The starting design is an antibody Fv set against a largely helical face of a post-transcriptional regulator from Bacillota.

Target: MGKDYSMNQSTFDFIIEYEKDIASGKLVTVDELIKLFEKSRYYNAIIKTYAKTPHSSIWYALKRSGNWERVKPGLYQRT

Starting design: VH: EVQLEESGGGLVTPGGSLRLSCAASGYTLSSYDMSWVRQTPEKRLEWVAFISHNGDYKSYPDTVKGRFTISRDDAKNTLYLQMSSLQSEDTAMYYCTREEEDSGDYWGRGTTLTVSS VL: QAVVTQESALTTSPGETVTLTCRSSTGAVALDDHANWVQEKPDHLFTGLIGATNSRSAGVPVRFSGSLIGGKAALTITGAQTEDEAIYFCALNYIRYVVFGGGTKLTVL

Predicted complex (target, then binder):
């Protein structure tokens, strides 16, 4: 794992790891995912210098993984 | 200087096939997700394909699913759109776009596809 | 499925502030819909302006800003200039598919 991840790379790596153990049909909110990301090893000193929350980055990670569907705004289901 | 250049458009009869290409320069294709967007003669924009940076996820609207395939060749810094079973409704100007944090920040100048008998 | 609706046309003058809106048939536009804005100028010149509701793309003048207002996505041009005459499209991103609005023709007189 490289040291100088962008926010988008860090959240993507987090989501790929997180989703591995999540059963099809499980529901999660973006807010829950943000909290888990911020407690993860992917949330490092460089990422903490960003002025904005990782909301859009987590959203983009969900899109890029292809393993989630939106149930309603802010709520996603593992496929 | 980021630039995207589409090519491969032309006149095709219904049922035909065609492959569009998008040559990227000024950046490394493998670092970005990419999309194809088309503008119809009625001037409406329609998203037609998305491919993730690593190629593992692709998506299409129902209108083209099963007929269009997006692909990337990162060694050639080139994006492709393979189109088959073309219909008159596919007539449009086709653009490739670079996705930056969920939006197409750079667009090519487009290549025209006309499907007509 | 979702229909995204924009004003067909708006007219403004140099120096004025104008706001373009983007409405979803499925309900209020949320941050999670990741509204983005694209400018089309003559001869099919498309430029991305705003992504993720309010994030300005590199090189885009600061007079362009994005927001959510009254359940709609909004593009505001503060101090419009004659070169801002263009067609502006919004798009909403629903993760697995993207829907564009019909575009707003902005005239600057």
């Amino acid at each position: 794992m490289g040291k100088d991840y962008s926010m988008n790379q860090s959240t993507f790596d987090f989501i790929i790891e997180y989703e591995k153990d999540i059963a099809s049909g499980k529901l999660v909110t973006v807010d829950e995912l943000i909290k888990l990301f911020e407690k993860s090893r992917y949330y490092n000193a460089i990422i903490k210098t960003y002025a904005k929350t990782p909301h859009s980055s987590i959203w983009y990670a969900l899109k890029r993984s292809g393993n989630w569907e939106r149930v309603k705004p802010g709520l996603y289901q593992r496929t | 200087e980021v630039q995207l250049e589409e090519s491969g458009g032309g006149l095709v009869t219904p049922g035909g096939s065609l492959r569009l290409s998008c040559a990227a320069s000024g950046y490394t294709l493998s670092s970005y997700d990419m999309s194809w967007v088309r503008q119809t003669p009625e001037k409406r924009l329609e998203w037609v394909a998305f491919i993730s940076h690593n190629g593992d996820y692709k998506s299409y609207p129902d209108t083209v699913k099963g007929r269009f395939t997006i692909s990337r060749d990162d060694a050639k810094n080139t994006l492709y759109l393979q189109m088959s079973s073309l219909q008159s409704e596919d007539t449009a100007m086709y653009y490739c776009t670079r996705e930056e944090e969920d939006s197409g920040d750079y667009w090519g100048r487009g290549t025209t596809l006309t499907v007509s008998s | 499925q979702a229909v995204v609706t924009q004003e067909s046309a708006l007219t403004t003058s140099p120096g004025e502030t104008v706001t373009l809106t983007c409405r979803s048939s499925t309900g209020a536009v949320a941050l999670d819909d990741h509204a983005n804005w694209v400018q089309e100028k003559p001869d099919h010149l498309f430029t991305g302006l705003i992504g993720a509701t309010n994030s300005r793309s590199a090189g885009v003048p600061v007079r362009f800003s994005g927001s959510l207002i009254g359940g709609k996505a909004a593009l505001t041009i503060t101090g419009a200039q004659t070169e801002d005459e263009a067609i502006y499209f919004c798009a909403l991103n629903y993760i697995r598919y993207v829907v564009f609005g019909g575009g707003t023709k902005l005239t600057v007189l």

All structures and outcomes here are predictions from modelling, untested in the laboratory. Numbering runs sequentially along each chain, not by an antibody scheme. Binder residues are marked VH or VL, and unmarked residues belong to the target.

VL H34, VL N93 and VL I95 gather around W59. Salt bridges join VL D32 and VL D33 to R70, VL R96 to E69, VH D33 to R64, and VH E101 to K52, while VH F50 rests against K63. Each round is compared with the reference, the best design so far, initially this one.

Round 1 makes VH N54D and VH E101K, and the pair ranks worse. VH N54 only grazes F12, whereas VH E101 pairs with K52. The variant cannot be placed reliably. Repulsion between lysines is a plausible cause, although the two edits are not separated.

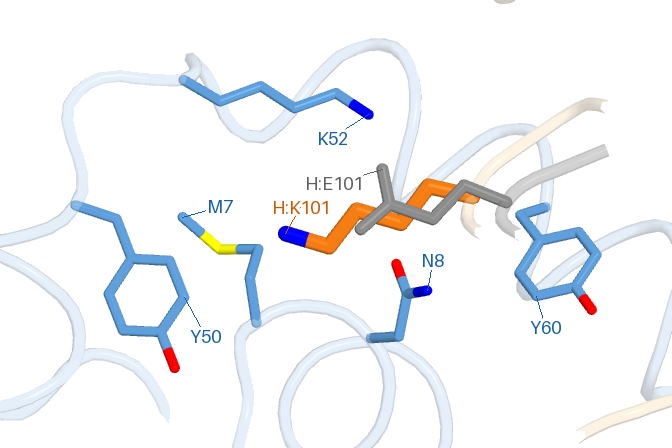
VH E101K near target N8, K52 and Y60, with the old side chain gray, the new one orange and target residues blue. In every panel, a dashed line is a polar contact in that particular model; the text follows the consensus of the predictions, so the two can differ.

With VL D32Q and VL S55G in round 2, predicted binding is essentially unchanged. The glutamine in CDR-L1 keeps a backbone hydrogen bond to W59 but gives up the bonds to R70, G74 and Y76, suggesting that these are dispensable. VL position 55 has no lasting contact either way. The reference stays.

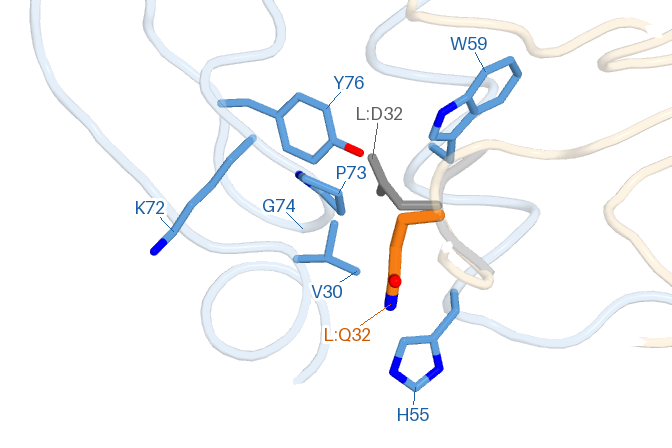
VL D32Q beside target W59, P73, G74 and Y76.

Round 3, VH Y57W with VL L31Q, ranks far worse. In the reference, VH Y57 lies against G66 and VL L31 just brushes H55. The larger indole may fit poorly against the glycine, but with no dependable pose this remains a guess.

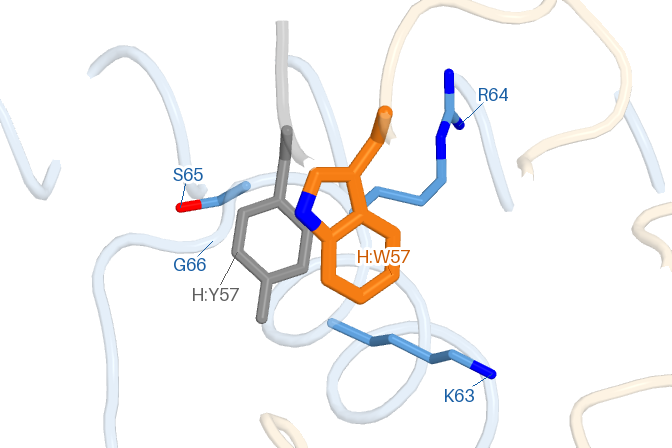
VH Y57W beside target K63 to G66.

In round 4, VH F50V and VH E101H are predicted to diminish binding sharply. No convincing complex emerges. Valine removes the ring that lies against K63, and histidine removes the negative charge facing K52, so either loss could matter.

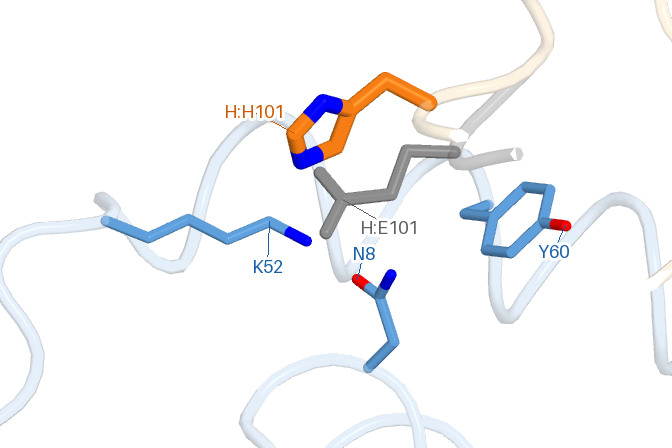
VH E101H with target N8, K52 and Y60.

Round 5 combines VH F50Y with VL H34R, and predicted binding is improved. Tyrosine preserves the packing against K63. The arginine in CDR-L1 still lies against S56 and W59 and adds a hydrogen bond to S56, as suits a longer donor. Elsewhere, VH D33 gains packing with Y60 but loses its salt bridge to R64. Neither edit can be credited alone, and both enter the reference.

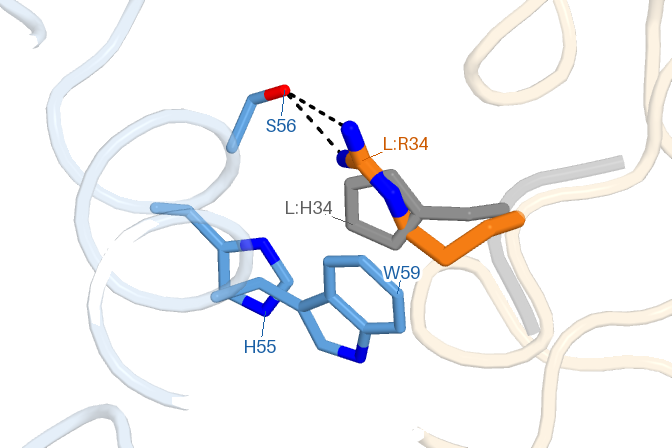
VL H34R against target H55, S56 and W59.

VL A52D and VL R96E follow in round 6, where predicted binding is greatly reduced. VL A52 has no stable partner, but VL R96 pairs with E69 and hydrogen-bonds to the backbone of G66 and W68. Glutamate cannot donate such bonds and would probably repel E69, though the variant yields no trustworthy pose to check.

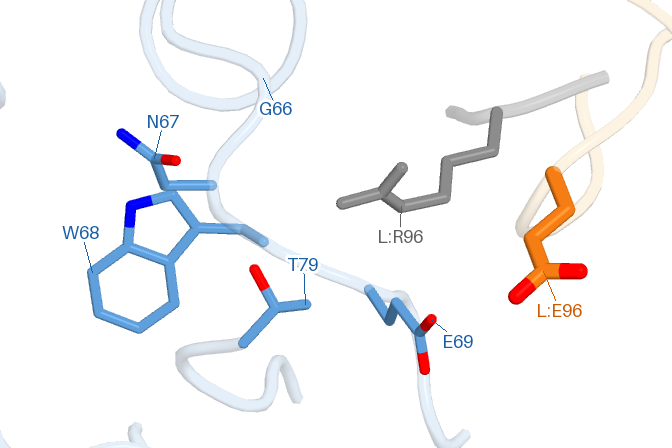
VL R96E, laid onto the earlier pose, near target G66, W68 and E69.

The single edit of round 7, VL I95L, is predicted to boost binding. This CDR-L3 side chain sits among W59, L62, K63, E69 and Y76. Leucine keeps those neighbours and also reaches W68. Since the two isomers differ in branching, the gain probably reflects a better shape for this largely hydrophobic pocket. The edit is kept.

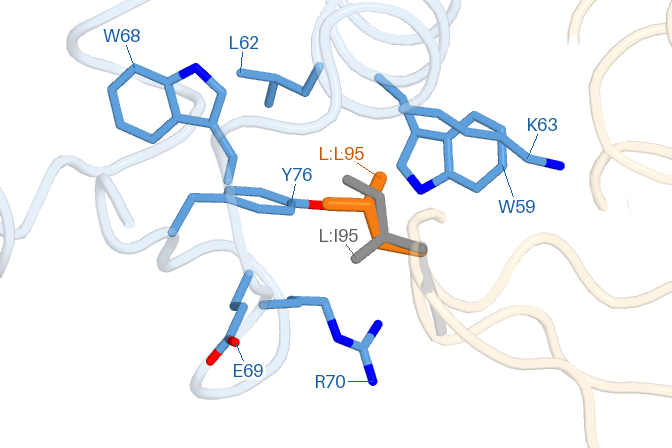
VL I95L among target W59, L62, W68 and Y76.

Round 8 brings VH D102E and VL N93D, and the design ranks better. The longer acid in CDR-H3 trades packing against W59 for a hydrogen bond to S56. VL D93 stays against W59 and adds a salt bridge to K63. VH D33 and VH S52 also settle against R64, while VH E101 loses its bridge to K52. The new contacts appear to outweigh the losses, and both edits are carried forward.

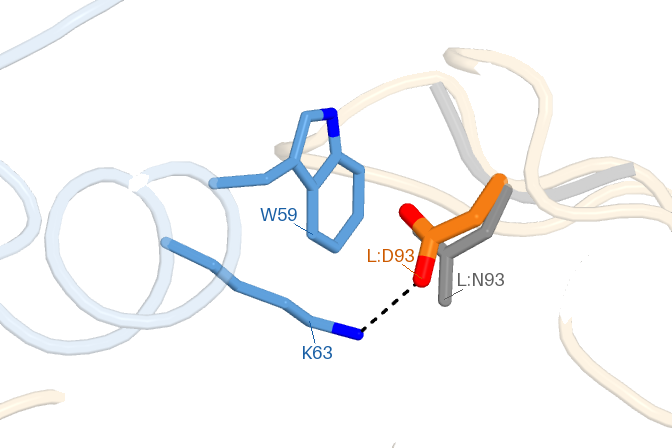
VL N93D with target W59 and K63.

In round 9, VH Y50D with VL D32Y ranks far worse. The first edit strips the ring from beside K63. The second puts a bulky ring where aspartate hydrogen-bonds to G74 and Y76. Lost packing or crowding could be responsible, but the modelled placement is too uncertain to tell.

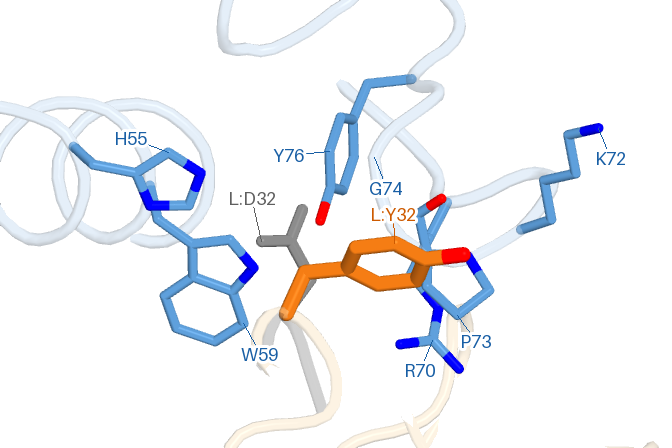
VL D32Y, laid onto the earlier pose, near target W59, G74 and Y76.

VL L31I, in round 10, leaves predicted binding about the same. Leucine has no consistent contact and isoleucine only skims H55, so branching seems to matter little at this edge. The edit is not kept.

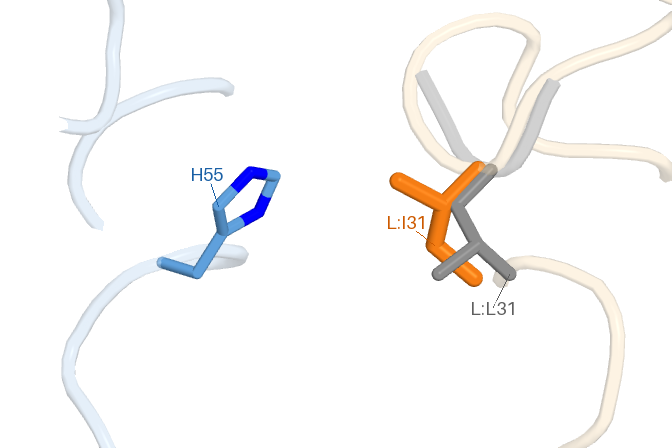
VL L31I beside target H55.

Round 11 pairs VL Y94D with VL L95Y, and predicted binding is much reduced. The aspartate replaces ring packing against R70 with a backbone hydrogen bond. The new tyrosine occupies the pocket and bonds to the backbone of L62, K63 and W68, but VH loses packing against R64 and F12. Accommodating the larger ring may disturb the other chain, a reminder that extra hydrogen bonds need not help overall.

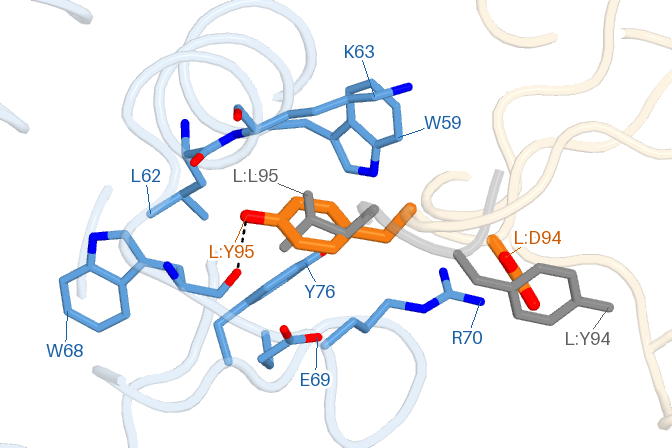
VL L95Y and VL Y94D among target W59, K63, W68 and R70.

Round 12, VH S52Y and VH Y57E, ranks far worse. In CDR-H2, the new tyrosine extends serine's contact with R64 to Y60 and K63, and the glutamate exchanges packing at G66 for a salt bridge to R64. However, VH E99 loses its bridge to K63, VH E102 its bond to S56, and VH H53 its contact with F12. The local gains seem to come at their neighbours' expense.

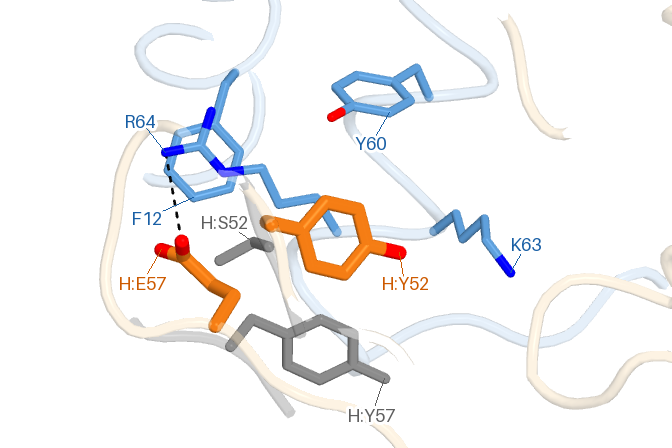
VH Y57E and VH S52Y near target Y60, K63 and R64, with the old binder laid onto the new pose.

In round 13, VH S31T ranks about level with the reference. Serine in CDR-H1 hardly reaches R64, whereas threonine makes a backbone hydrogen bond to it and touches Y5. These added contacts bring no evident benefit, and serine stays.

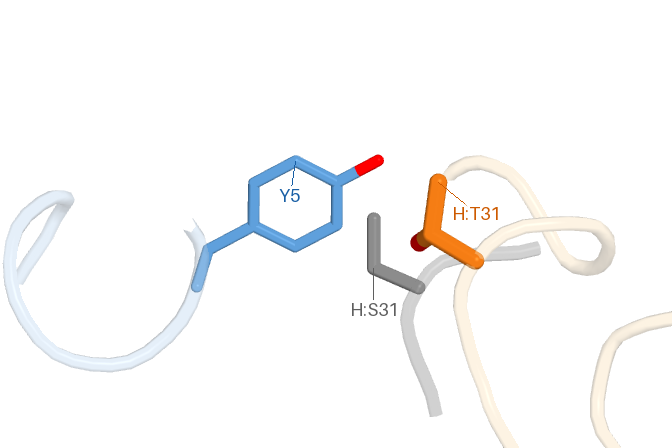
VH S31T beside target Y5.

VH Y50R and VH S52K, in round 14, are predicted to diminish binding severely. The original residues lie against K63 and R64, so both edits bring positive charge to a positive patch. Repulsion is a likely explanation, although no reliable pose is obtained.

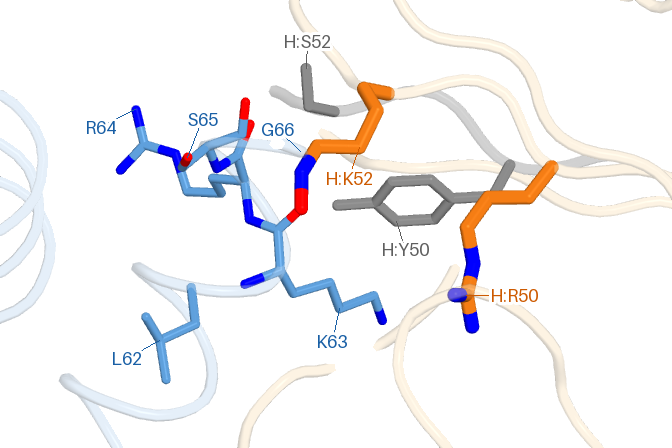
VH S52K and VH Y50R near target K63 and R64.

Round 15 makes VL R34W and VL Y94F, and the result ranks far worse. Tryptophan lacks arginine's hydrogen bond to S56 and its contact with W59, while phenylalanine meets M1 instead of R70. The whole binder shifts, and VL R96 loses its bonds to G66 and W68. One or both of the replaced side chains may help to hold the orientation.

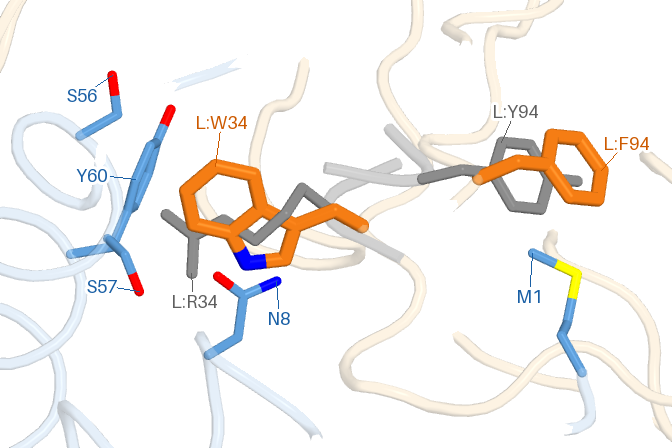
VL R34W and VL Y94F with target M1, S56 and Y60, the old binder laid onto the new pose.

After VH N54Y and VL L95I in round 16, predicted binding is little changed. Where asparagine scarcely meets F12, tyrosine lies against Q9, F12 and R64. Isoleucine gives up W68, reversing round 7. A gain at one site may offset a loss at the other, but the tyrosine is not tested alone. Neither edit is kept.

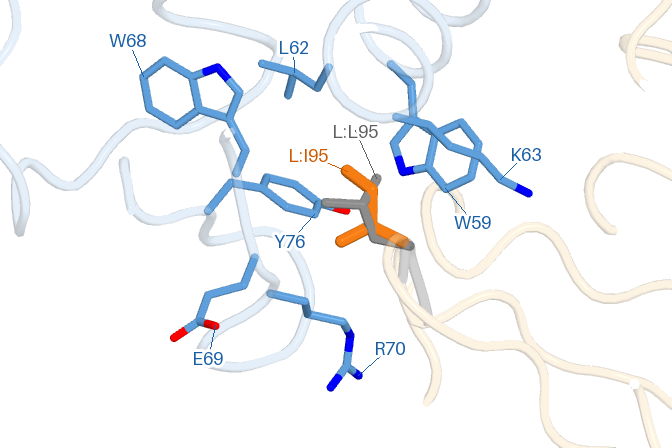
VL L95I among target W59, W68, R70 and Y76.

With VL L95A in round 17, predicted binding is drastically reduced. The variant has no well-defined pose. A methyl group presumably cannot fill the space that leucine occupies among W59, L62, W68 and Y76, and here the loss belongs to a single edit.

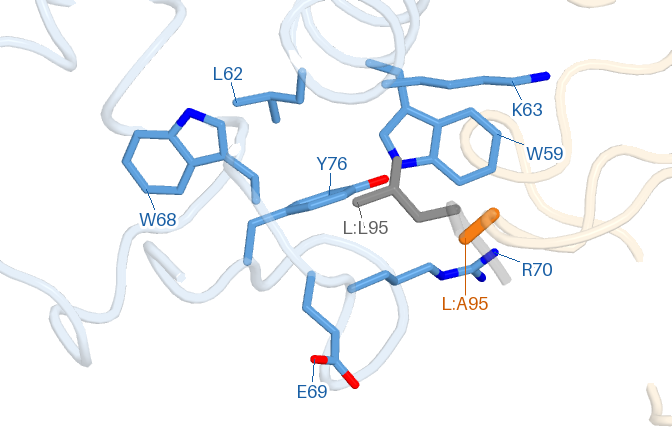
VL L95A among target W59, L62, W68 and Y76.

The best design overall is the reference from round 8, carrying VH F50Y, VH D102E, VL H34R, VL N93D and VL I95L. It ranks far better than the start, and its interface is modelled with confidence.

Final design: VH: EVQLEESGGGLVTPGGSLRLSCAASGYTLSSYDMSWVRQTPEKRLEWVAYISHNGDYKSYPDTVKGRFTISRDDAKNTLYLQMSSLQSEDTAMYYCTREEEESGDYWGRGTTLTVSS VL: QAVVTQESALTTSPGETVTLTCRSSTGAVALDDRANWVQEKPDHLFTGLIGATNSRSAGVPVRFSGSLIGGKAALTITGAQTEDEAIYFCALDYLRYVVFGGGTKLTVL

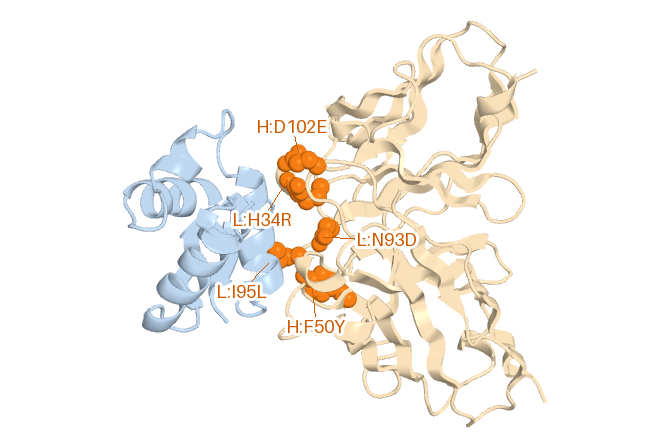
The final complex, with the target pale blue, the binder pale orange and side chains that differ from the start as orange spheres.

Against this target, the predictions most clearly favor a medium-sized hydrophobic side chain at VL 95, with leucine ahead of isoleucine and far ahead of alanine in the pocket between W59 and W68. On the less direct evidence of paired edits, they favor an aromatic ring at VH 50 and an acid at VL 93 beside K63, with arginine at VL 34 and glutamate at VH 102 bonding to S56. They also favor keeping VL R96 by E69 and the adjacent backbone, VL Y94 against R70, and VH Y57 against G66.

VH 31 and VL 31 tolerate conservative edits, and VL 32 appears to accept glutamine. The changes to avoid are positive charge facing K63 and R64, negative charge facing E69, and larger rings whose new contacts come at the cost of those elsewhere in the interface.